A nanobody against a cyanobacterial UDP-N-acetylglucosamine kinase

The target, UDP-N-acetylglucosamine kinase from Cyanophyceae (possibly one domain of it): MTAATPILTVIAGSNGSGKSTFTRYTQETLGVPVIDPDLEARIIRPDAPETAAIAGGKQALLRARSYLANNESFAVETTLSGNTYLKMMTQAKQKGWQVALLNE

The starting nanobody, numbered sequentially like the target: EVQLVESGGGVVQPGGSLRLSCVASRIFASRFWLAWYRQTPGNQRDWLATIEGKIYTFYADSVKGRFTVSRDNAKNTVYLQMNSLRPEDTALYYCRDWFLSYWGQGTLVTVSS

Structure prediction before any mutation:
């Protein structure tokens, strides 16, 4: 029996329909929660998710911090256009996590 | 298809408390997710709180510290405990599963002064 080292998987790619396929594949294959900022926007403003992009991004980061604090492996979908997920990857490595980058 | 039924609404005075219930028509999978919303006439639905899995809860800033989401797995029920209620909390309250595309009837909360 092996103690599981937590893993942060960063899923980078275009804004295509394949994004939903990667999310389901990762959840089914690795059994980890997947943070999707576009889904967070739909959660926050179900009637007008396009108006919640900033709030969705903030909620995605809050969720990620919660998983990091509880040593729970997770995945995040991103375009890698900002420094926020790079800081998250560094924090995970400093805590001894495995960090993986997947392109779609 | 998951059916969710909201209940527990009523009339309370400002500063009062109320607990809402959300009962699912079927047992959720191990990766449980449920969120609470509210809506006033003529406005969009506002997200209030989310409960995910065993330990994760998230709150909108407008209710953080006053509202608490919790679950009772034996009853397949999620609760929204609302404390320190204000007149602006008057709304129709809904719960929603991760997969749902449809809204239920909701439960009305009226905070009257």

All structures here are predictions, and every effect on binding is computed from them rather than measured.

The first design combines R31K in CDR1 with E52K, I55Q and Y56S in CDR2, and computed binding falls sharply. In the starting nanobody, E52 forms a salt bridge with target R63 and a hydrogen bond to Y67. Binder Y56 lies against target S66, Y67, N70 and E72, hydrogen-bonding to the last, while I55 rests on N70 and R31 only grazes the surface. The variant cannot be placed reliably on the target. A lysine facing R63 would turn attraction into repulsion, but any of the four edits may contribute.

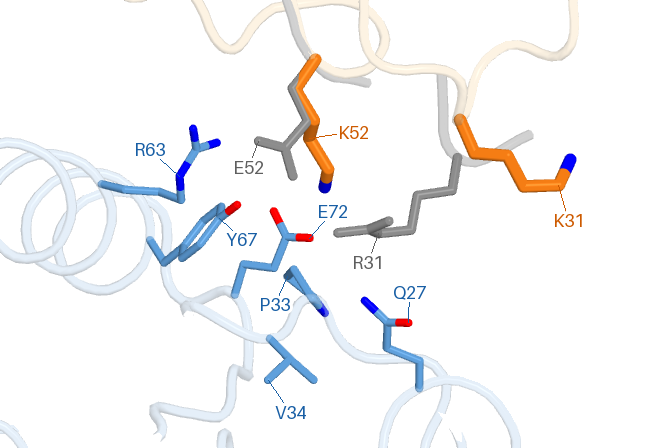
R31K and E52K laid onto the earlier pose near target Q27, P33, V34, R63, Y67 and E72, with old side chains gray, new ones orange and target residues blue. These views use one predicted model apiece and draw its polar contacts as dashes; the text goes by what most predictions agree on, which may be fewer bonds.

With W33Y in CDR1, computed binding goes up. The tryptophan packed only on target I43, whereas the tyrosine lies against E40, I43 and R63 and hydrogen-bonds to E40. Binder W98 also gains contact with target I43 and P46, although W47 and I55 give up some packing. The smaller ring may fit more easily between these charged and nonpolar side chains. This design becomes the current lead.

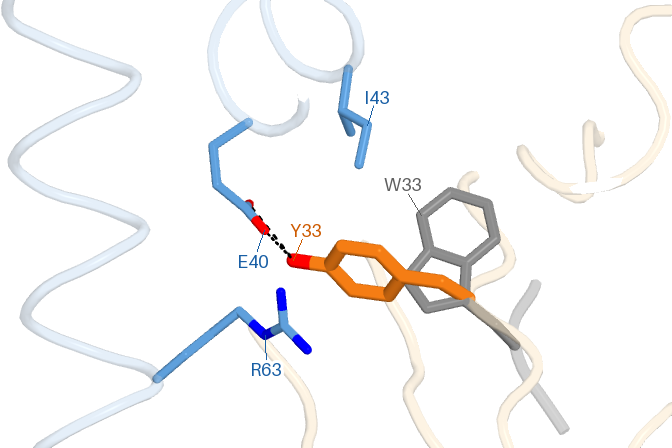
W33Y beside target E40, I43 and R63.

R31G, also in CDR1, lowers computed binding. In the current lead, the arginine hydrogen-bonds to the backbone of target G31. The glycine bonds through its own backbone to target Q27 instead, and binder F99 picks up T23. These gains apparently do not make up for losing a long polar side chain, and glycine may also loosen the loop.

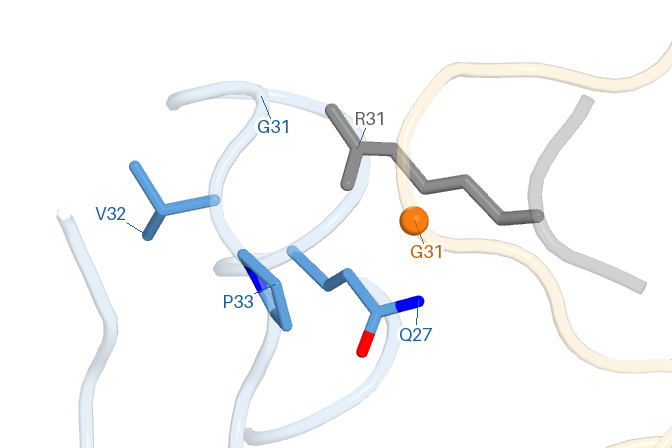
R31G with target Q27, G31, V32 and P33.

Combining R31A with the CDR2 edits I55F, Y56I and F58Y sends computed binding far down. No dependable pose emerges, so the new contacts cannot be read. The edits remove the side chain of binder R31, take away the ring and hydroxyl that Y56 presents to target S66, Y67 and E72, and add a polar group where F58 meets target L62 and R63. Their separate costs are unknown.

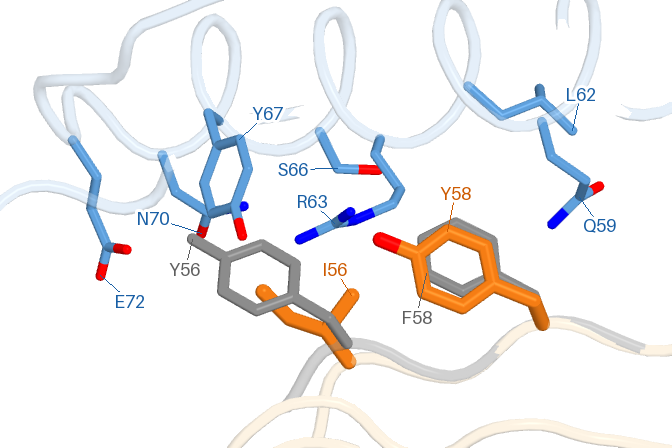
F58Y and Y56I laid onto the earlier pose, near target L62, R63, S66, Y67 and E72.

Computed binding goes down with F58E alone. The CDR2 phenylalanine covered L62 and R63 on a target helix, while the glutamate only brushes Q59, and binder Y56 loses its hold on target E72. An acid might seem a natural partner for R63, but no salt bridge forms. This position appears to need a broad nonpolar face, which can lie against the hydrocarbon part of an arginine as well as a leucine.

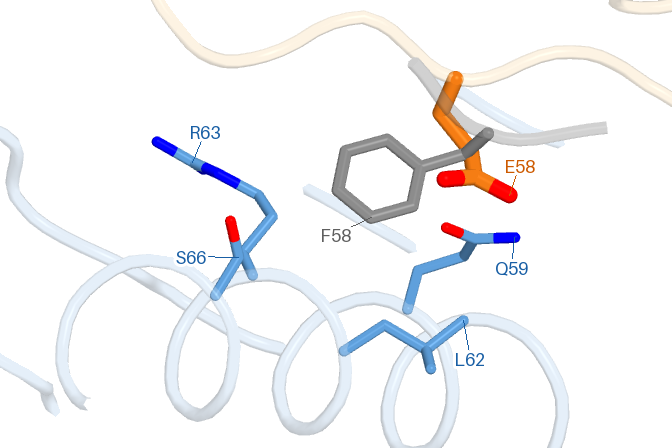
F58E beside target Q59, L62, R63 and S66.

Y33F leaves computed binding about level. Without the hydroxyl, this CDR1 ring keeps its packing on target R63 but loses I43 and E40, hydrogen bond included. Meanwhile binder R31 packs on target P33 and pairs with E72, and binder E52 settles against Y67. The earlier gain from tyrosine therefore seems to owe more to ring size than to the hydroxyl, though the new contacts could mask a loss. The current lead keeps Y33.

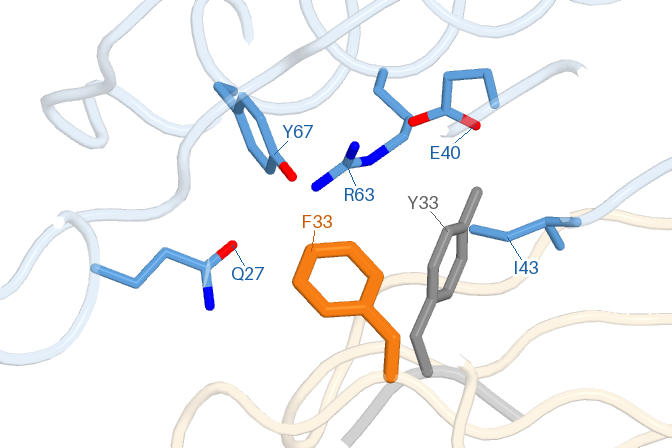
Y33F among target Q27, E40, I43, R63 and Y67.

The CDR2 edit Y56K brings computed binding down. The lysine still touches target S66 and Y67, and it replaces the tyrosine's hydrogen bond to E72 with a salt bridge, but it no longer packs on that glutamate. In this loop, a flexible charged chain seems a poor substitute for a flat ring, perhaps because water competes well for an ion pair at the surface.

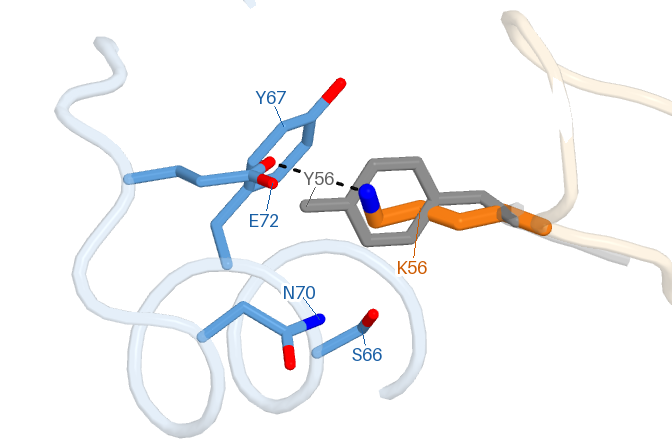
Y56K with target S66, Y67, N70 and E72.

Computed binding rises with L100E in CDR3. The leucine had no lasting contact, and the glutamate reaches target R24 to form a salt bridge. CDR1 adjusts too: binder R31 pairs with target E72, and Y33 moves to hydrogen-bond and pack with Q27, leaving I43, R63 and its bond to E40. The likely advantage is that this charge adds an interaction without sacrificing packing at its own position. The design, carrying W33Y and L100E, is now the current lead.

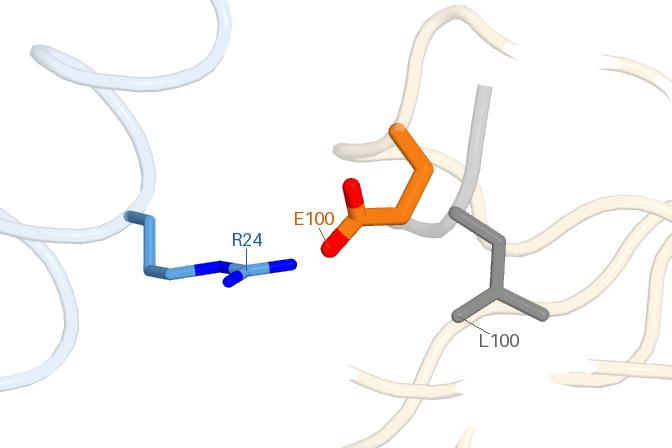
L100E and target R24.

Y56G makes computed binding drop. The tyrosine spanned target S66, Y67, N70 and E72, and the glycine makes no persistent contact. The bonds from binder R31 to target E72 and from Y33 to Q27 also disappear. The probable cost is that this patch is vacated with no other part of CDR2 taking it over.

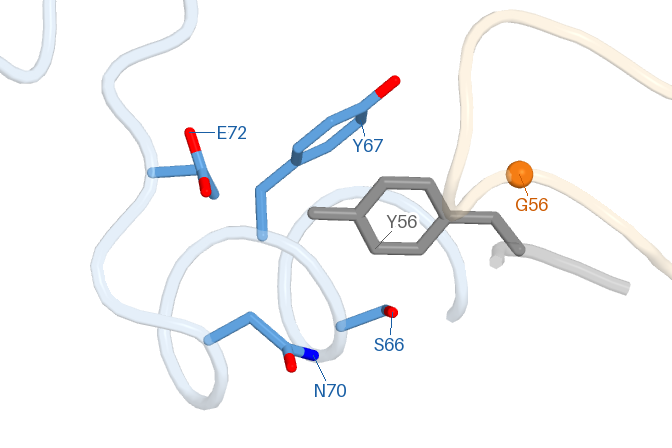
Y56G beside target S66, Y67, N70 and E72.

A design with E52D and F58D in CDR2 and W98D and F99I in CDR3 shows a steep fall in computed binding. The pose shifts, although binder D52 preserves the bonds to target R63 and Y67. Binder D58 exchanges packing on L62 and R63 for a hydrogen bond to Q59. In CDR3, W98 had covered target E40, I43 and R63, and F99 had covered S20, T23, R24 and L39. Now D98 touches only L39, and I99 makes no steady contact. Losing three aromatic side chains together is a plausible cause.

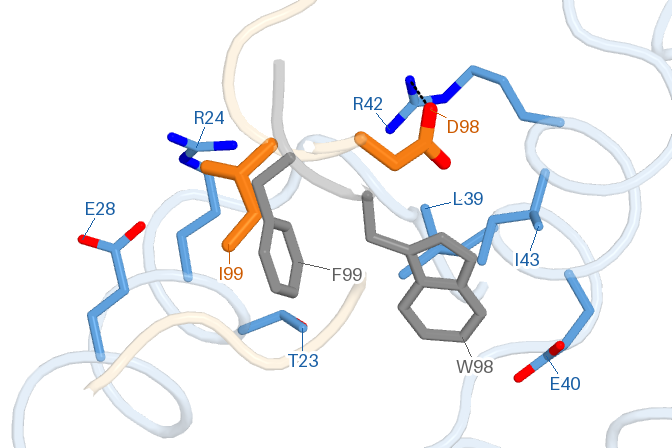
W98D and F99I near target T23, R24, L39, E40, R42 and I43.

R31K, E52Y, F58L and F99P, spread over all three CDRs, also take computed binding far down. Binder K31 touches target G31 without the arginine's salt bridge to E72. Binder Y52 packs on target R63 but cannot pair with its charge, and the bond to Y67 is gone. L58 retains some packing, on target Q59 and R63, while P99 hardly reaches L39. Proline also lacks a backbone NH and restricts the shape of the loop. No one loss can be singled out.

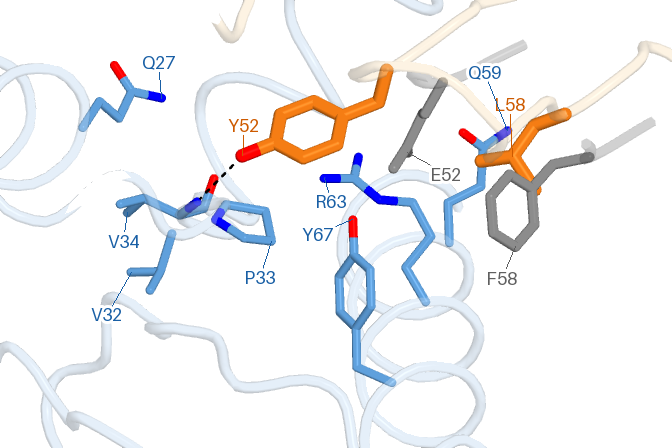
E52Y and F58L with target residues including Q59, R63 and Y67.

Computed binding barely moves with I55F in CDR2. The isoleucine only skimmed target N70, and the phenylalanine finds no stable partner, though binder Y56 gains a hydrogen bond to N70. Extra nonpolar bulk seems to offer little at this polar edge, and the edit is not kept.

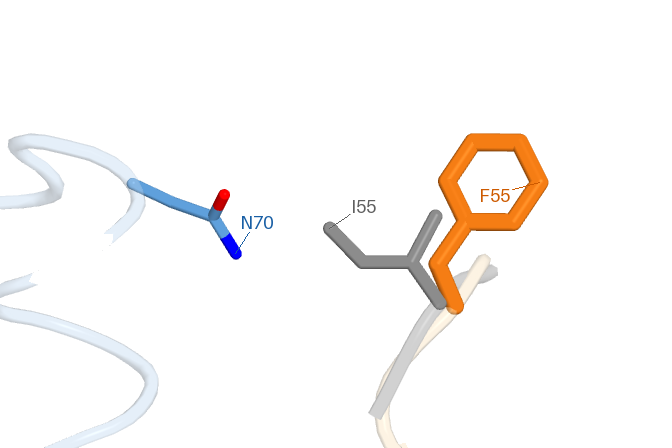
I55F near target N70.

F99Y in CDR3 likewise holds computed binding roughly steady. The tyrosine keeps target R24 and L39 and hydrogen-bonds to Q27, but gives up T23 and S20, including the backbone bond to S20. Binder Y33 moves from Q27 back toward E40 and I43. The exchanges appear to balance, suggesting that either ring suits this site. The current lead is unchanged.

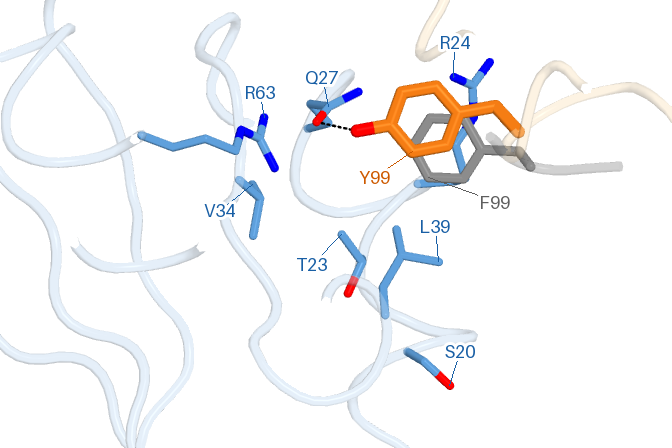
F99Y among target S20, T23, R24, Q27 and L39.

At the same position, F99D reduces computed binding. The aspartate keeps none of the ring's contacts with target S20, T23, R24 and L39, and binder Y33 loses Q27. As at position 58, a nearby target arginine does not ensure a salt bridge. A short acid probably cannot cover the surface that phenylalanine or tyrosine does.

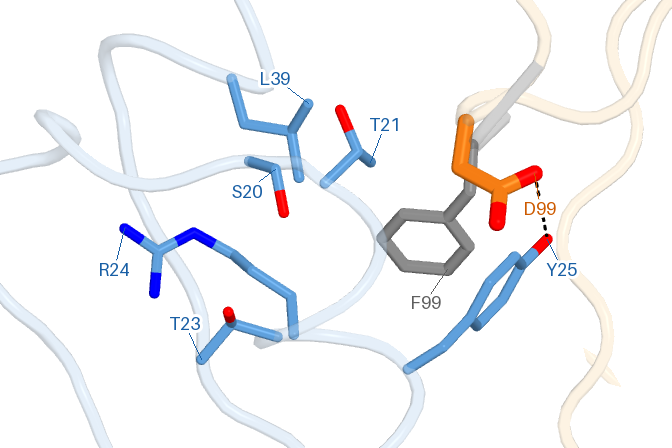
F99D with target residues including S20, T23, R24 and L39.

When Y56R in CDR2 joins D97I, W98Y and F99N in CDR3, computed binding goes down a long way. Binder R56 bonds to target S66, packs on Y67 and pairs with E72, while binder R31 loses its own bridge to E72. Y98 lies on target L39, R42 and I43. I97, replacing an aspartate that only grazed R24, has no regular contact, and neither does N99. The loss of the rings at 56 and 99 echoes the single edits there, but the four effects cannot be separated.

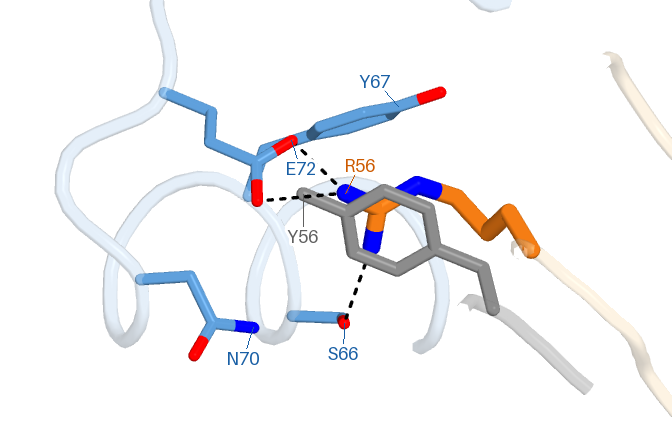
Y56R beside target S66, Y67, N70 and E72.

W98I makes little difference to computed binding. The CDR3 tryptophan lay across target E40, I43 and R63, and the isoleucine sits on L39 and I43, with binder F99 giving up L39. Nonpolar contact around I43 seems sufficient here, with no need for a large ring. The current lead retains W98.

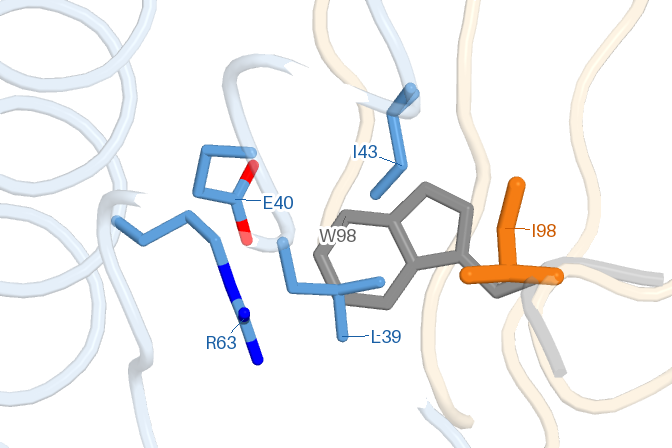
W98I with target L39, E40, I43 and R63.

With R31I in CDR1, computed binding drops steeply. The arginine packed on target P33 and formed a salt bridge with E72, whereas the isoleucine has no consistent contact, and binder F58 comes away from target L62. Together with R31G, this suggests a preference for a long polar side chain. The contacts alone do not explain so large a drop, since the salt bridge comes and goes among designs.

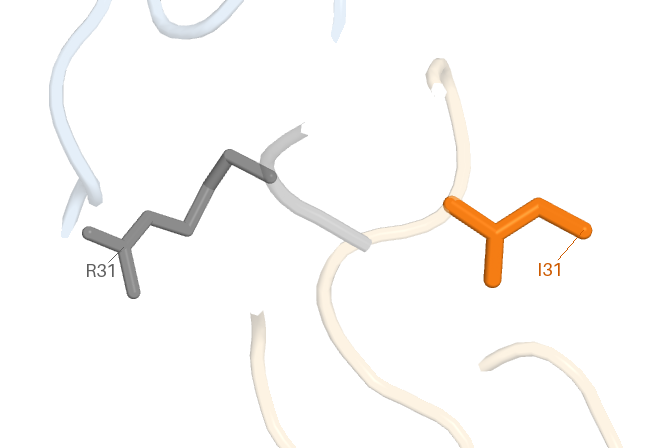
R31I, with the earlier binder laid onto the new pose and no target residue close enough to draw.

I55T and Y56G in CDR2, together with W98Y and F99Y in CDR3, raise computed binding. Binder T55 packs on target N70 and hydrogen-bonds to E72 through both side chain and backbone. G56 scarcely touches the target, but binder K54 now packs on E72 and bonds to it through its backbone, and F58 reaches Y67. Binder R31 loses its bridge to E72. In CDR3, Y98 rests on target L39 and I43, while Y99 covers T23, R24, Q27 and L39 and makes a backbone bond to R24.

Alone, Y56G lowered computed binding and F99Y was neutral. Here the neighbours of G56 take over much of the vacated patch, perhaps because glycine lets the loop approach more closely. The gain belongs to the combination, and all four edits pass into the current lead.

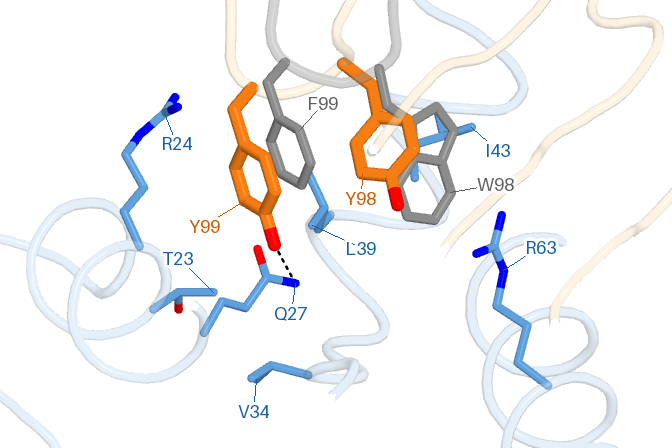
F99Y and W98Y among target T23, R24, Q27, L39, I43 and R63.

This design is the best overall. It carries W33Y, I55T, Y56G, W98Y, F99Y and L100E, and its computed binding is far above that of the starting nanobody, with a confidently predicted interface.

Its sequence is: EVQLVESGGGVVQPGGSLRLSCVASRIFASRFYLAWYRQTPGNQRDWLATIEGKTGTFYADSVKGRFTVSRDNAKNTVYLQMNSLRPEDTALYYCRDYYESYWGQGTLVTVSS

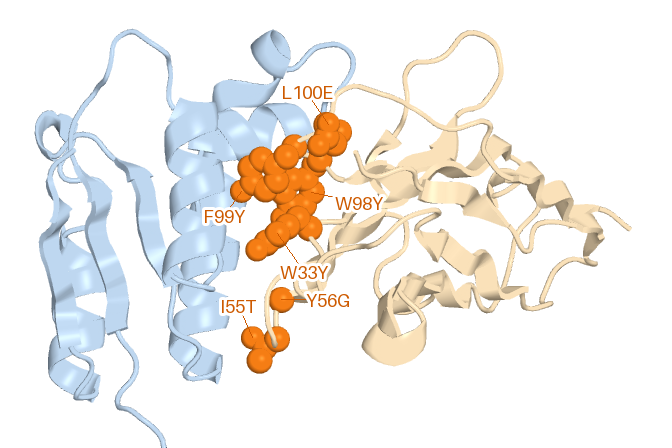
The whole final complex, with the target pale blue, the binder pale orange and side chains that differ from the start as orange spheres.

For this target, the predictions favor aromatic cover on the helical surfaces, with polar groups placed around it. Binder position 58 prefers phenylalanine to an acid against target R63, S66 and Y67. Position 99 takes phenylalanine or tyrosine near target R24 and L39. Position 98 accepts a ring or an isoleucine on target I43, and position 33 does better with a single ring than with tryptophan. The framework contributes as well, though no edit tests it: binder Y37, W47 and W103 meet target I43, I44 and P46, and binder R45 pairs with target D47.

Among polar residues, the predictions favor an acid at binder position 52 facing target R63 and Y67, although it is only ever changed in combination. Single edits support glutamate at 100 and arginine at 31, even though neither has a steady contact in the final model. The target patch around N70 and E72 is served either by Y56 or by a loop with T55 and G56 that offers backbone hydrogen bonds. The changes to avoid, as modelled, are trading a well-packed ring for a charge, putting glycine or isoleucine at 31, and removing Y56 with nothing to take over its contacts.